Q: Which part of the target does the binder cover, and what are the two starting sequences?

A: The target is an IDEAL domain-containing protein from Plasmodium. The binder, a small helical protein, lies across a surface built mostly from target helices. That surface has greasy patches of Phe, Leu and Ile, edged by positively charged Arg and Lys. Most of the binder's contacts come from its second helix. Each effect described here rests on how a structure prediction model scores the interface; the structures are computed as well, and nothing has been measured.

Target sequence: MLEINGNEDSSLNEKNTDGRAFFRNARSRLTYEQFNQFLSNIKKLNNHQQKREETLKKAQAIFGEANSDLYEEFKVLISKHS

Starting binder sequence: MSAREIIEAMKRSLERFAREEGPPPPARLLLLGYIEAMEAKAEEIERAEEEGDEELIEEFLKPVERIYRDIIDIFKRAAKRRRRRRRRR

A model of the two together, with the target as the first chain:
Amino acid sequence: MLEINGNEDSSLNEKNTDGRAFFRNARSRLTYEQFNQFLSNIKKLNNHQQKREETLKKAQAIFGEANSDLYEEFKVLISKHS
Amino acid sequence: MSAREIIEAMKRSLERFAREEGPPPPARLLLLGYIEAMEAKAEEIERAEEEGDEELIEEFLKPVERIYRDIIDIFKRAAKRRRRRRRRR
């Protein structure tokens, strides 16, 4: 008899597909100002006012060494979709 | 309709927009970030709902509506950029 509890699988799938867990973690670990700067950085990329390389460079500066694991996740997200 | 229901309806609309073939990949990442910002406001609204403070709930909804407008503008700009490839400036 298997215990069927898809909550963890569903949460993991949503997290990887939509990246929602990434943004929740970033919001939790970044200051309000850093999180807004991060969103503004992505907005410039979306408007074609900034290339992907510069977006990654600015994101690395925002995350810093303390949040380097989040920066690595961001690199994966941006590479998979663009 | 309660304020929580309004926020959930806006989040569903944004998720639908993100799922449809309207937004390019960078806009999708931005949508996810804006959804997280809305979730943070929902937590503030939950506390205001415990106190039954409808005026405070309405004030928290104003920034949520602004984010929604920003996202609609993103979709409009994405549509214009697709057409720009077809015609001259």

Q: The starting design is the first template. Step one is L32Q, in the middle of the binder's second helix. What does it do?

A: Almost nothing: the mutant is predicted to bind about as well as the template, which stays as it is. Leu32 packs against the target's Gly19, Arg20 and Phe23. Gln32 still packs on Gly19 and Phe23 but loses Arg20. Gln is polar but similar in length to Leu, which may be why most of the packing survives.

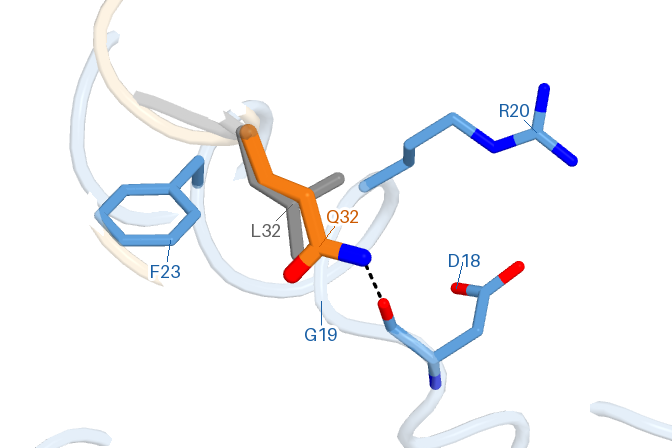
L32Q beside target residues Asp18, Gly19, Arg20 and Phe23, with the old side chain gray, the new one orange and the target blue. These views use one predicted model apiece and draw its polar contacts as dashes; the description keeps to bonds found in a majority of the models.

Q: Next is E36D, one helical turn further along. The charge is kept and the side chain shortened. Does that matter?

A: Yes, the mutant is predicted to bind far worse, and the template stays. Binder Glu36 packs on the target's Phe23, Arg24 and Arg27. With Asp36 the model no longer settles on a reliable placement, so there are no new contacts to compare. Asp is one carbon shorter, and perhaps it cannot reach the arginines as well.

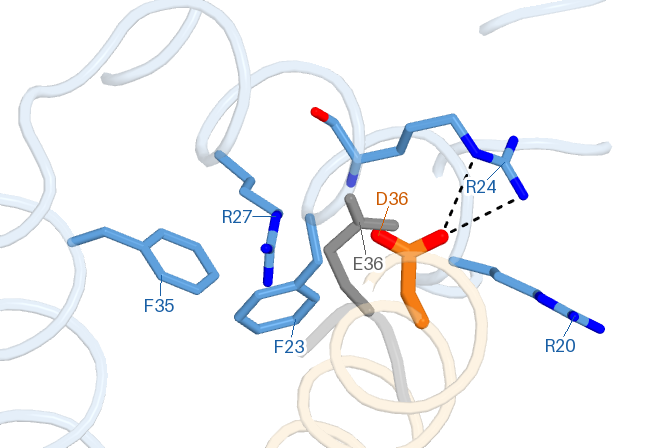
E36D near target residues Arg20, Phe23, Arg24, Arg27 and Phe35.

Q: Step three pairs G33F, in the second helix, with I74S, in the third. How does the pair fare?

A: The modelled interface deteriorates badly, so neither mutation is kept. Gly33 makes only slight contact with the target's Phe23, Phe35 and Leu39, and Ile74 only grazes Asn46. The double mutant has no dependable pose. A large ring at position 33 may lack room, but the two mutations came together and the blame can't be assigned.

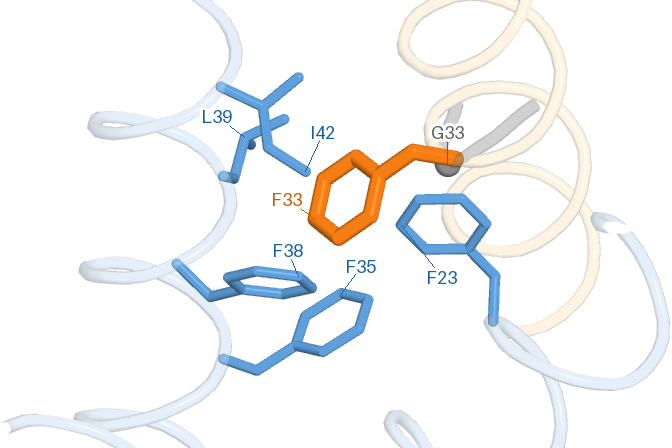
G33F near target residues Phe23, Phe35, Phe38, Leu39 and Ile42.

Q: Step four combines K11I in the first helix, P26L near the start of the second, and D70E in the third. What happens?

A: The triple mutant is a far better predicted binder and becomes the template. Pro26 packs on the target's Leu45 and Asn46; Leu26 keeps both, adds His81, and gains a backbone-to-backbone hydrogen bond with His81. Asp70 merely brushes Lys43, whereas Glu70 forms a salt bridge with it. Position 11 has no steady target contact before or after. Extra greasy surface and a new charge pair both plausibly help, but the step doesn't separate them.

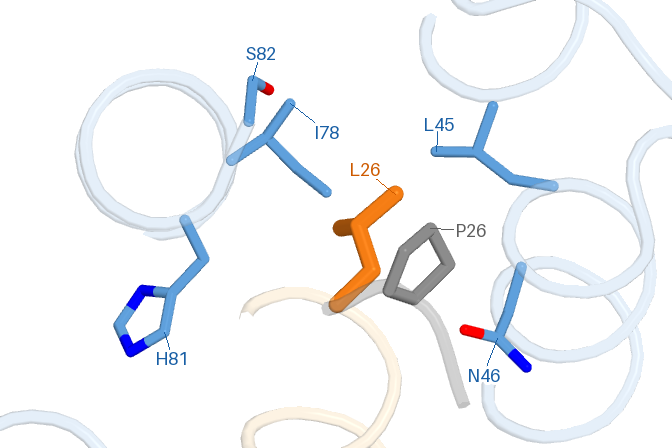
P26L near target residues Leu45, Asn46, Ile78, His81 and Ser82.

Q: On that new template, step five is L31V, also in the second helix. Is there an effect?

A: The modelled interface improves, and Val31 is carried forward. The contacts don't explain it: neither Leu31 nor Val31 holds a steady contact with the target, and the one recorded change is a loss, with binder Leu29 no longer packing on His81.

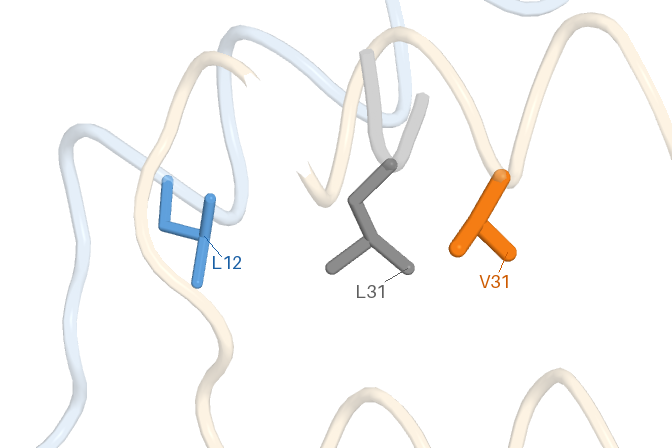
L31V with the nearby target residue Leu12.

Q: Step six returns to position 36 with E36L, which swaps the charge for a greasy side chain. Better or worse?

A: Worse, by prediction, so Glu36 stays. In the current template it packs on the target's Phe23, Arg24 and Arg27 and forms a salt bridge with Arg27. Leu36 keeps the packing, and its backbone hydrogen-bonds to Arg27, but the salt bridge is gone. Binder Glu39 picks up a salt bridge with Arg27, while the backbone hydrogen bond from Ala27 to Asn46 disappears. An uncharged side chain probably suits this arginine-rich spot less well.

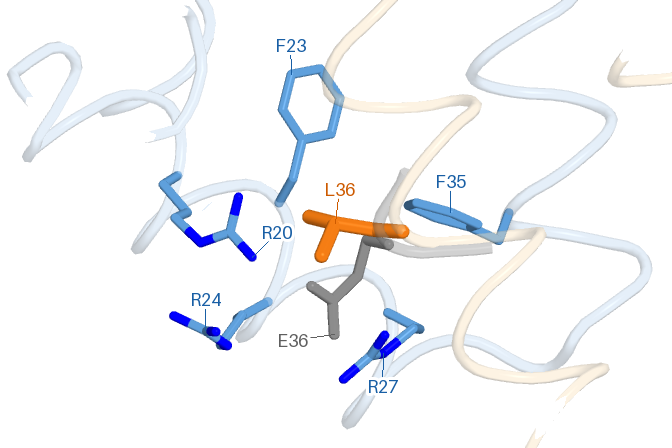
E36L near target residues Arg20, Phe23, Arg24, Arg27 and Phe35.

Q: Step seven is R28V, where a long charged side chain becomes a small greasy one. What follows?

A: The mutant is a poorer predicted binder, and the template is unchanged. Arg28 just touches the target's Asn16. Val28 packs on His81 instead, and neighbouring Leu29 gains contact with Ile78 and His81. Elsewhere, Lys41 stops packing on Tyr32, and Arg77 loses its hydrogen bond to Asn47. With gains nearby and losses further off, the contacts give no clear reason.

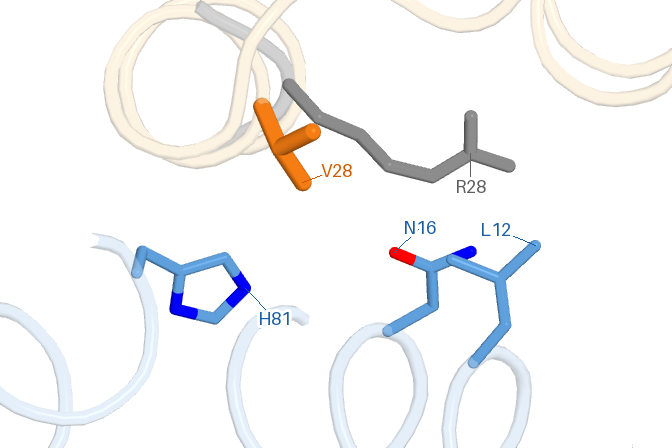
R28V near target residues Leu12, Asn16 and His81.

Q: Step eight is G33R, this time with nothing else changed. Can position 33 take a long, charged side chain?

A: Not according to the model: the mutant is predicted to bind far worse, and Gly33 remains. Its predicted placement is too uncertain to read contacts from. Gly33 sits close to the target's Phe23, Phe35 and Leu39, so a bulky, charged side chain is probably unwelcome among those greasy residues.

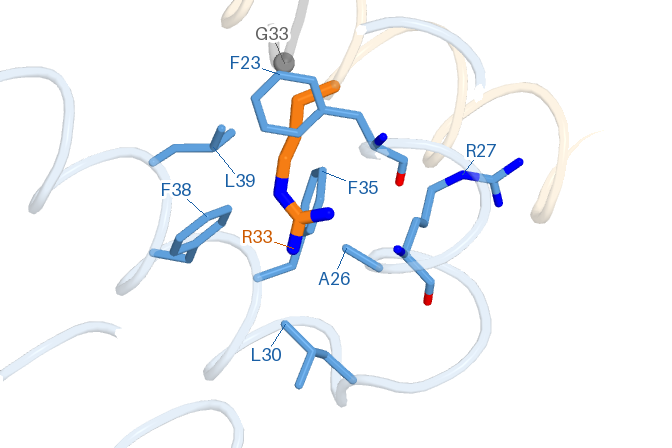
G33R, laid onto the earlier design's pose, near target residues Phe23, Ala26, Arg27, Leu30, Phe35, Phe38 and Leu39.

Q: Step nine makes three mutations: A27I and E39N in the second helix, and R89T at the binder's tail end. Do they help?

A: No, the modelled interface becomes much worse, and all three are dropped. The backbone hydrogen bond from position 27 to the target's Asn46 survives with Ile27. Glu39, however, has a salt bridge with Arg20 that Asn39 cannot make, and Arg77 loses its hydrogen bond to Asn47. Position 89 touches nothing steadily. The lost charge pair is a likely contributor, though the bulkier residue 27 could be another.

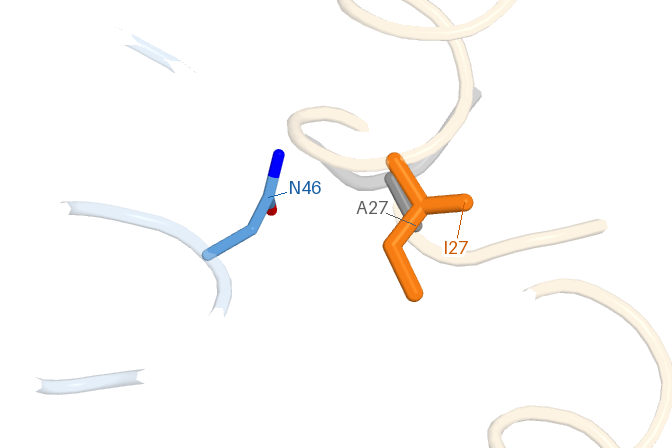
A27I beside target residue Asn46.

Q: Step ten tries A27V, a slightly smaller side chain, together with R89Q. Glu39 is left alone. Is that any better?

A: The mutant is still a poorer predicted binder than the template, which stays. Val27 keeps the backbone hydrogen bond to the target's Asn46, position 89 again has no steady contact, and Arg77 again loses Asn47. Added bulk at 27 may be what costs, but residue 89 changes too, so that remains a suspicion.

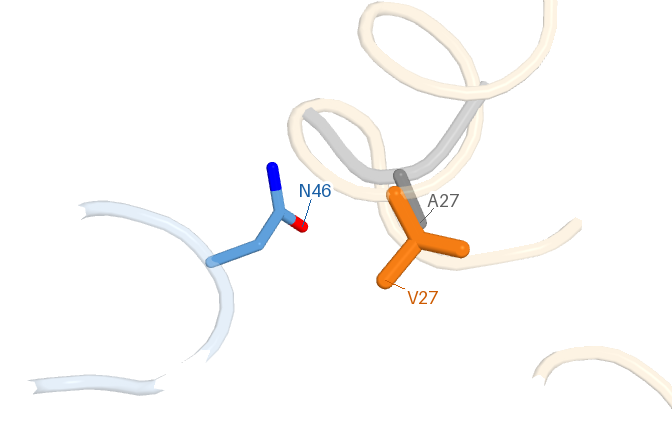
A27V beside target residue Asn46.

Q: Step eleven puts three polar residues in a row: R28Q, L29S and L30S. What becomes of the interface?

A: It is predicted to be far weaker, and the template stands. Leu29 packs on the target's Phe23 and Leu77, Leu30 on Ile42 and Lys43, and Arg28 lightly meets Asn16. The triple mutant has no pose worth trusting. Small polar serines offer little to a greasy surface, a probable reason, although the three can't be told apart.

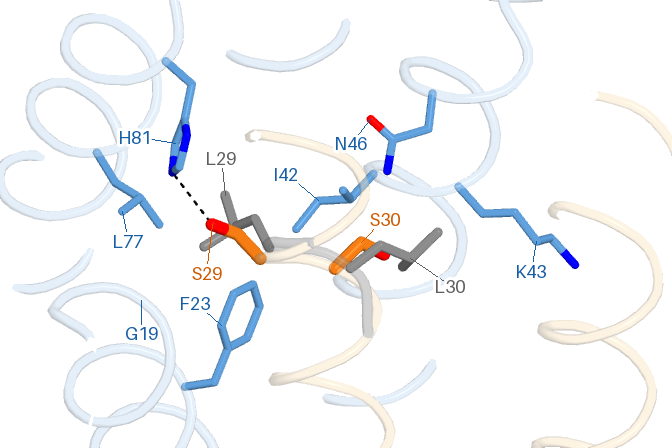
L29S and L30S near target residues Gly19, Phe23, Ile42, Lys43, Asn46, Leu77 and His81.

Q: Step twelve goes the other way at position 29 with L29F, alongside P63Q in the third helix. What is the result?

A: The double mutant is predicted to bind better and becomes the template. Leu29 packs on the target's Phe23 and Leu77; Phe29 reaches Gly19, Phe22, Phe23, Phe74, Leu77 and His81. Pro63 has no steady contact, while Gln63 hydrogen-bonds to Tyr32. Arg81 gains a hydrogen bond to the backbone of Asn46, and Arg77 loses the one to Asn47. A large aromatic side chain suits this aromatic pocket, so Phe29 plausibly helps, but Gln63 may share the credit.

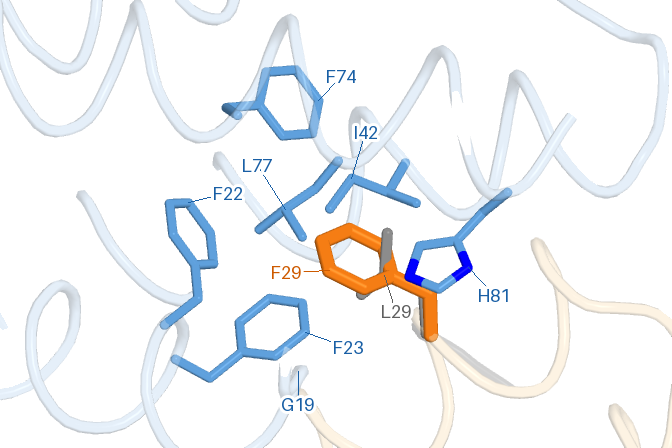
L29F near target residues Gly19, Phe22, Phe23, Ile42, Phe74, Leu77 and His81.

Q: Step thirteen joins P25L, at the start of the second helix, with G33W. Does this template accept them?

A: No, the pair is a far poorer predicted binder and is not kept. Pro25 packs on the target's His81, and Gly33 lies lightly against Phe23, Phe35 and Leu39. Neither replacement gets a reliable position. Trp33 is very large for so close a spot, which may be the trouble, but the part played by Leu25 is unknown.

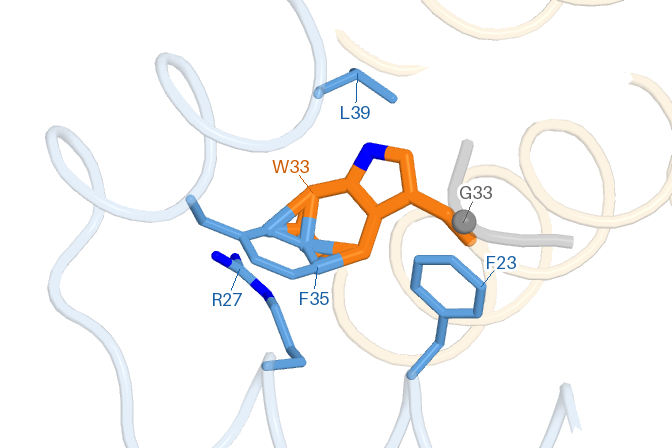
G33W near target residues Phe23, Arg27, Phe35 and Leu39.

Q: Step fourteen is L26A with L30M, two changes among the greasy contacts. How do they do?

A: The modelled interface deteriorates sharply, and both leucines stay. Leu26 packs on the target's Leu45 and Asn46; Ala26 loses that packing, though a backbone-to-backbone hydrogen bond with His81 appears. Met30 keeps all of Leu30's contacts, with Ile42, Lys43 and Asn46. Arg81 also lets go of the backbone of Asn46. The shrunken side chain at 26 is the likelier cause, without proof.

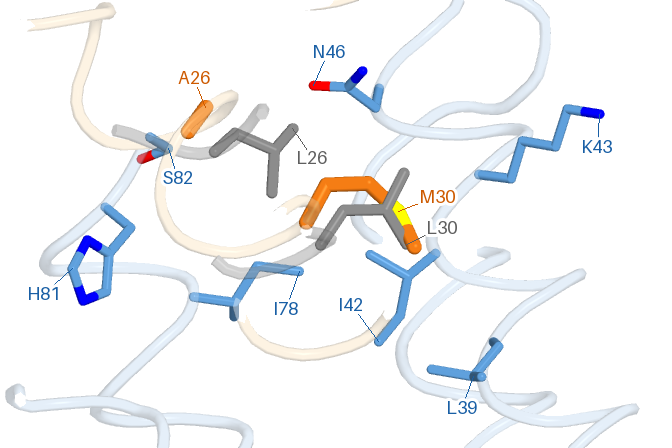
L30M and L26A near target residues Leu39, Ile42, Lys43, Asn46, Ile78, His81 and Ser82.

Q: Step fifteen puts leucine back at position 29, as F29L, and adds E43A. What does that do?

A: The mutant is predicted to bind worse, and the template holds. Phe29 has six target partners; Leu29 keeps just Phe23 and His81. Glu43 has a salt bridge with Arg27, and Ala43 touches nothing steadily. Lost aromatic packing and a lost charge pair each offer a reasonable explanation, and they can't be separated here.

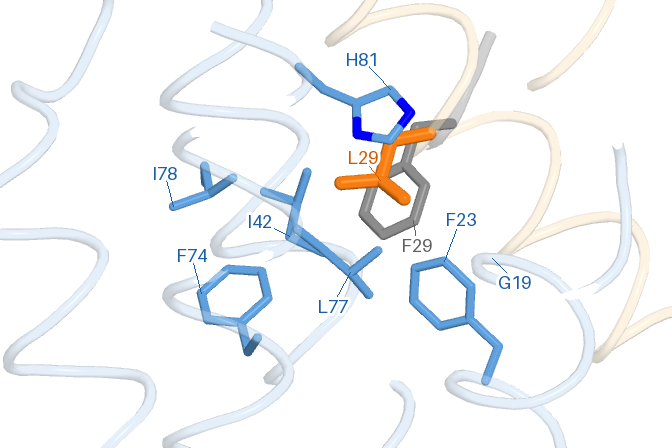
F29L near target residues Gly19, Phe23, Ile42, Phe74, Leu77, Ile78 and His81.

Q: Step sixteen is G33M, E36Y and K41W, all in the second helix. What is the outcome?

A: The triple mutant is predicted to bind far worse and is set aside. Glu36 now has salt bridges with the target's Arg20 and Arg27 and packs on Phe23 and Arg24; Lys41 packs on Tyr32. No confident arrangement replaces these. Tyr36 cannot supply Glu's negative charge, one probable cost among three simultaneous changes.

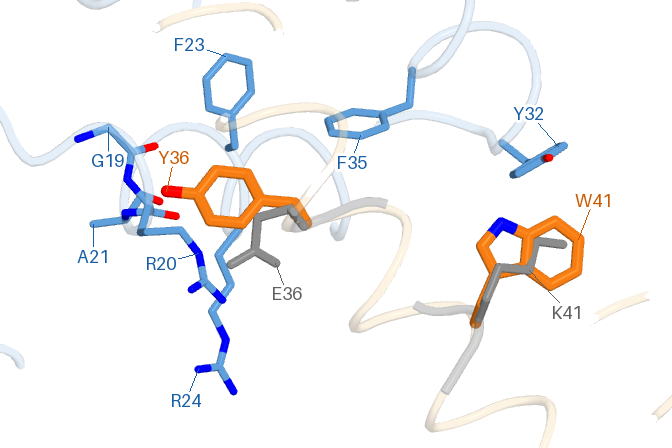
E36Y and K41W, laid onto the earlier design's pose, near target residues Gly19, Arg20, Ala21, Phe23, Arg24, Tyr32 and Phe35.

Q: So which design ends up best?

A: The template set by L29F and P63Q, which also carries K11I, P26L, D70E and L31V. It is predicted to bind far better than the starting design, with a confident modelled interface.

Final binder sequence: MSAREIIEAMIRSLERFAREEGPPPLARFLVLGYIEAMEAKAEEIERAEEEGDEELIEEFLKQVERIYREIIDIFKRAAKRRRRRRRRR

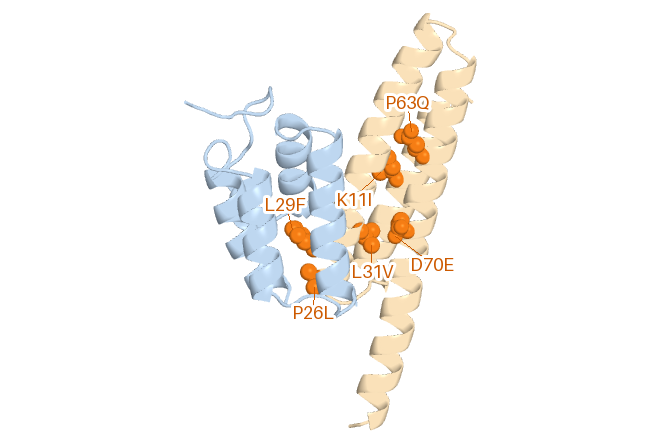
The whole final complex, target pale blue and binder pale orange, with side chains that differ from the start as orange spheres.

Q: What does this target want from a binder?

A: The predictions favor a second helix that is greasy on the face meeting the target's Phe, Leu and Ile residues, with acidic side chains where it meets arginine and lysine. Position 29 seems to want a large aromatic, and 26 and 30 a leucine, though mutations there always came with others. Position 32 accepts Leu or Gln about equally.

Glu36 is the clearest charged position: Asp and Leu each do worse alone, so both length and charge seem to count. Glu39, Glu43 and Glu70 pair with target Arg or Lys and look worth keeping, on less certain evidence.

Avoid side chains at position 33: Arg alone is far worse, and Phe, Trp and Met fail in combinations. Keep 27 small, since Ile and Val both accompany losses, and avoid small polar residues at 29 and 30.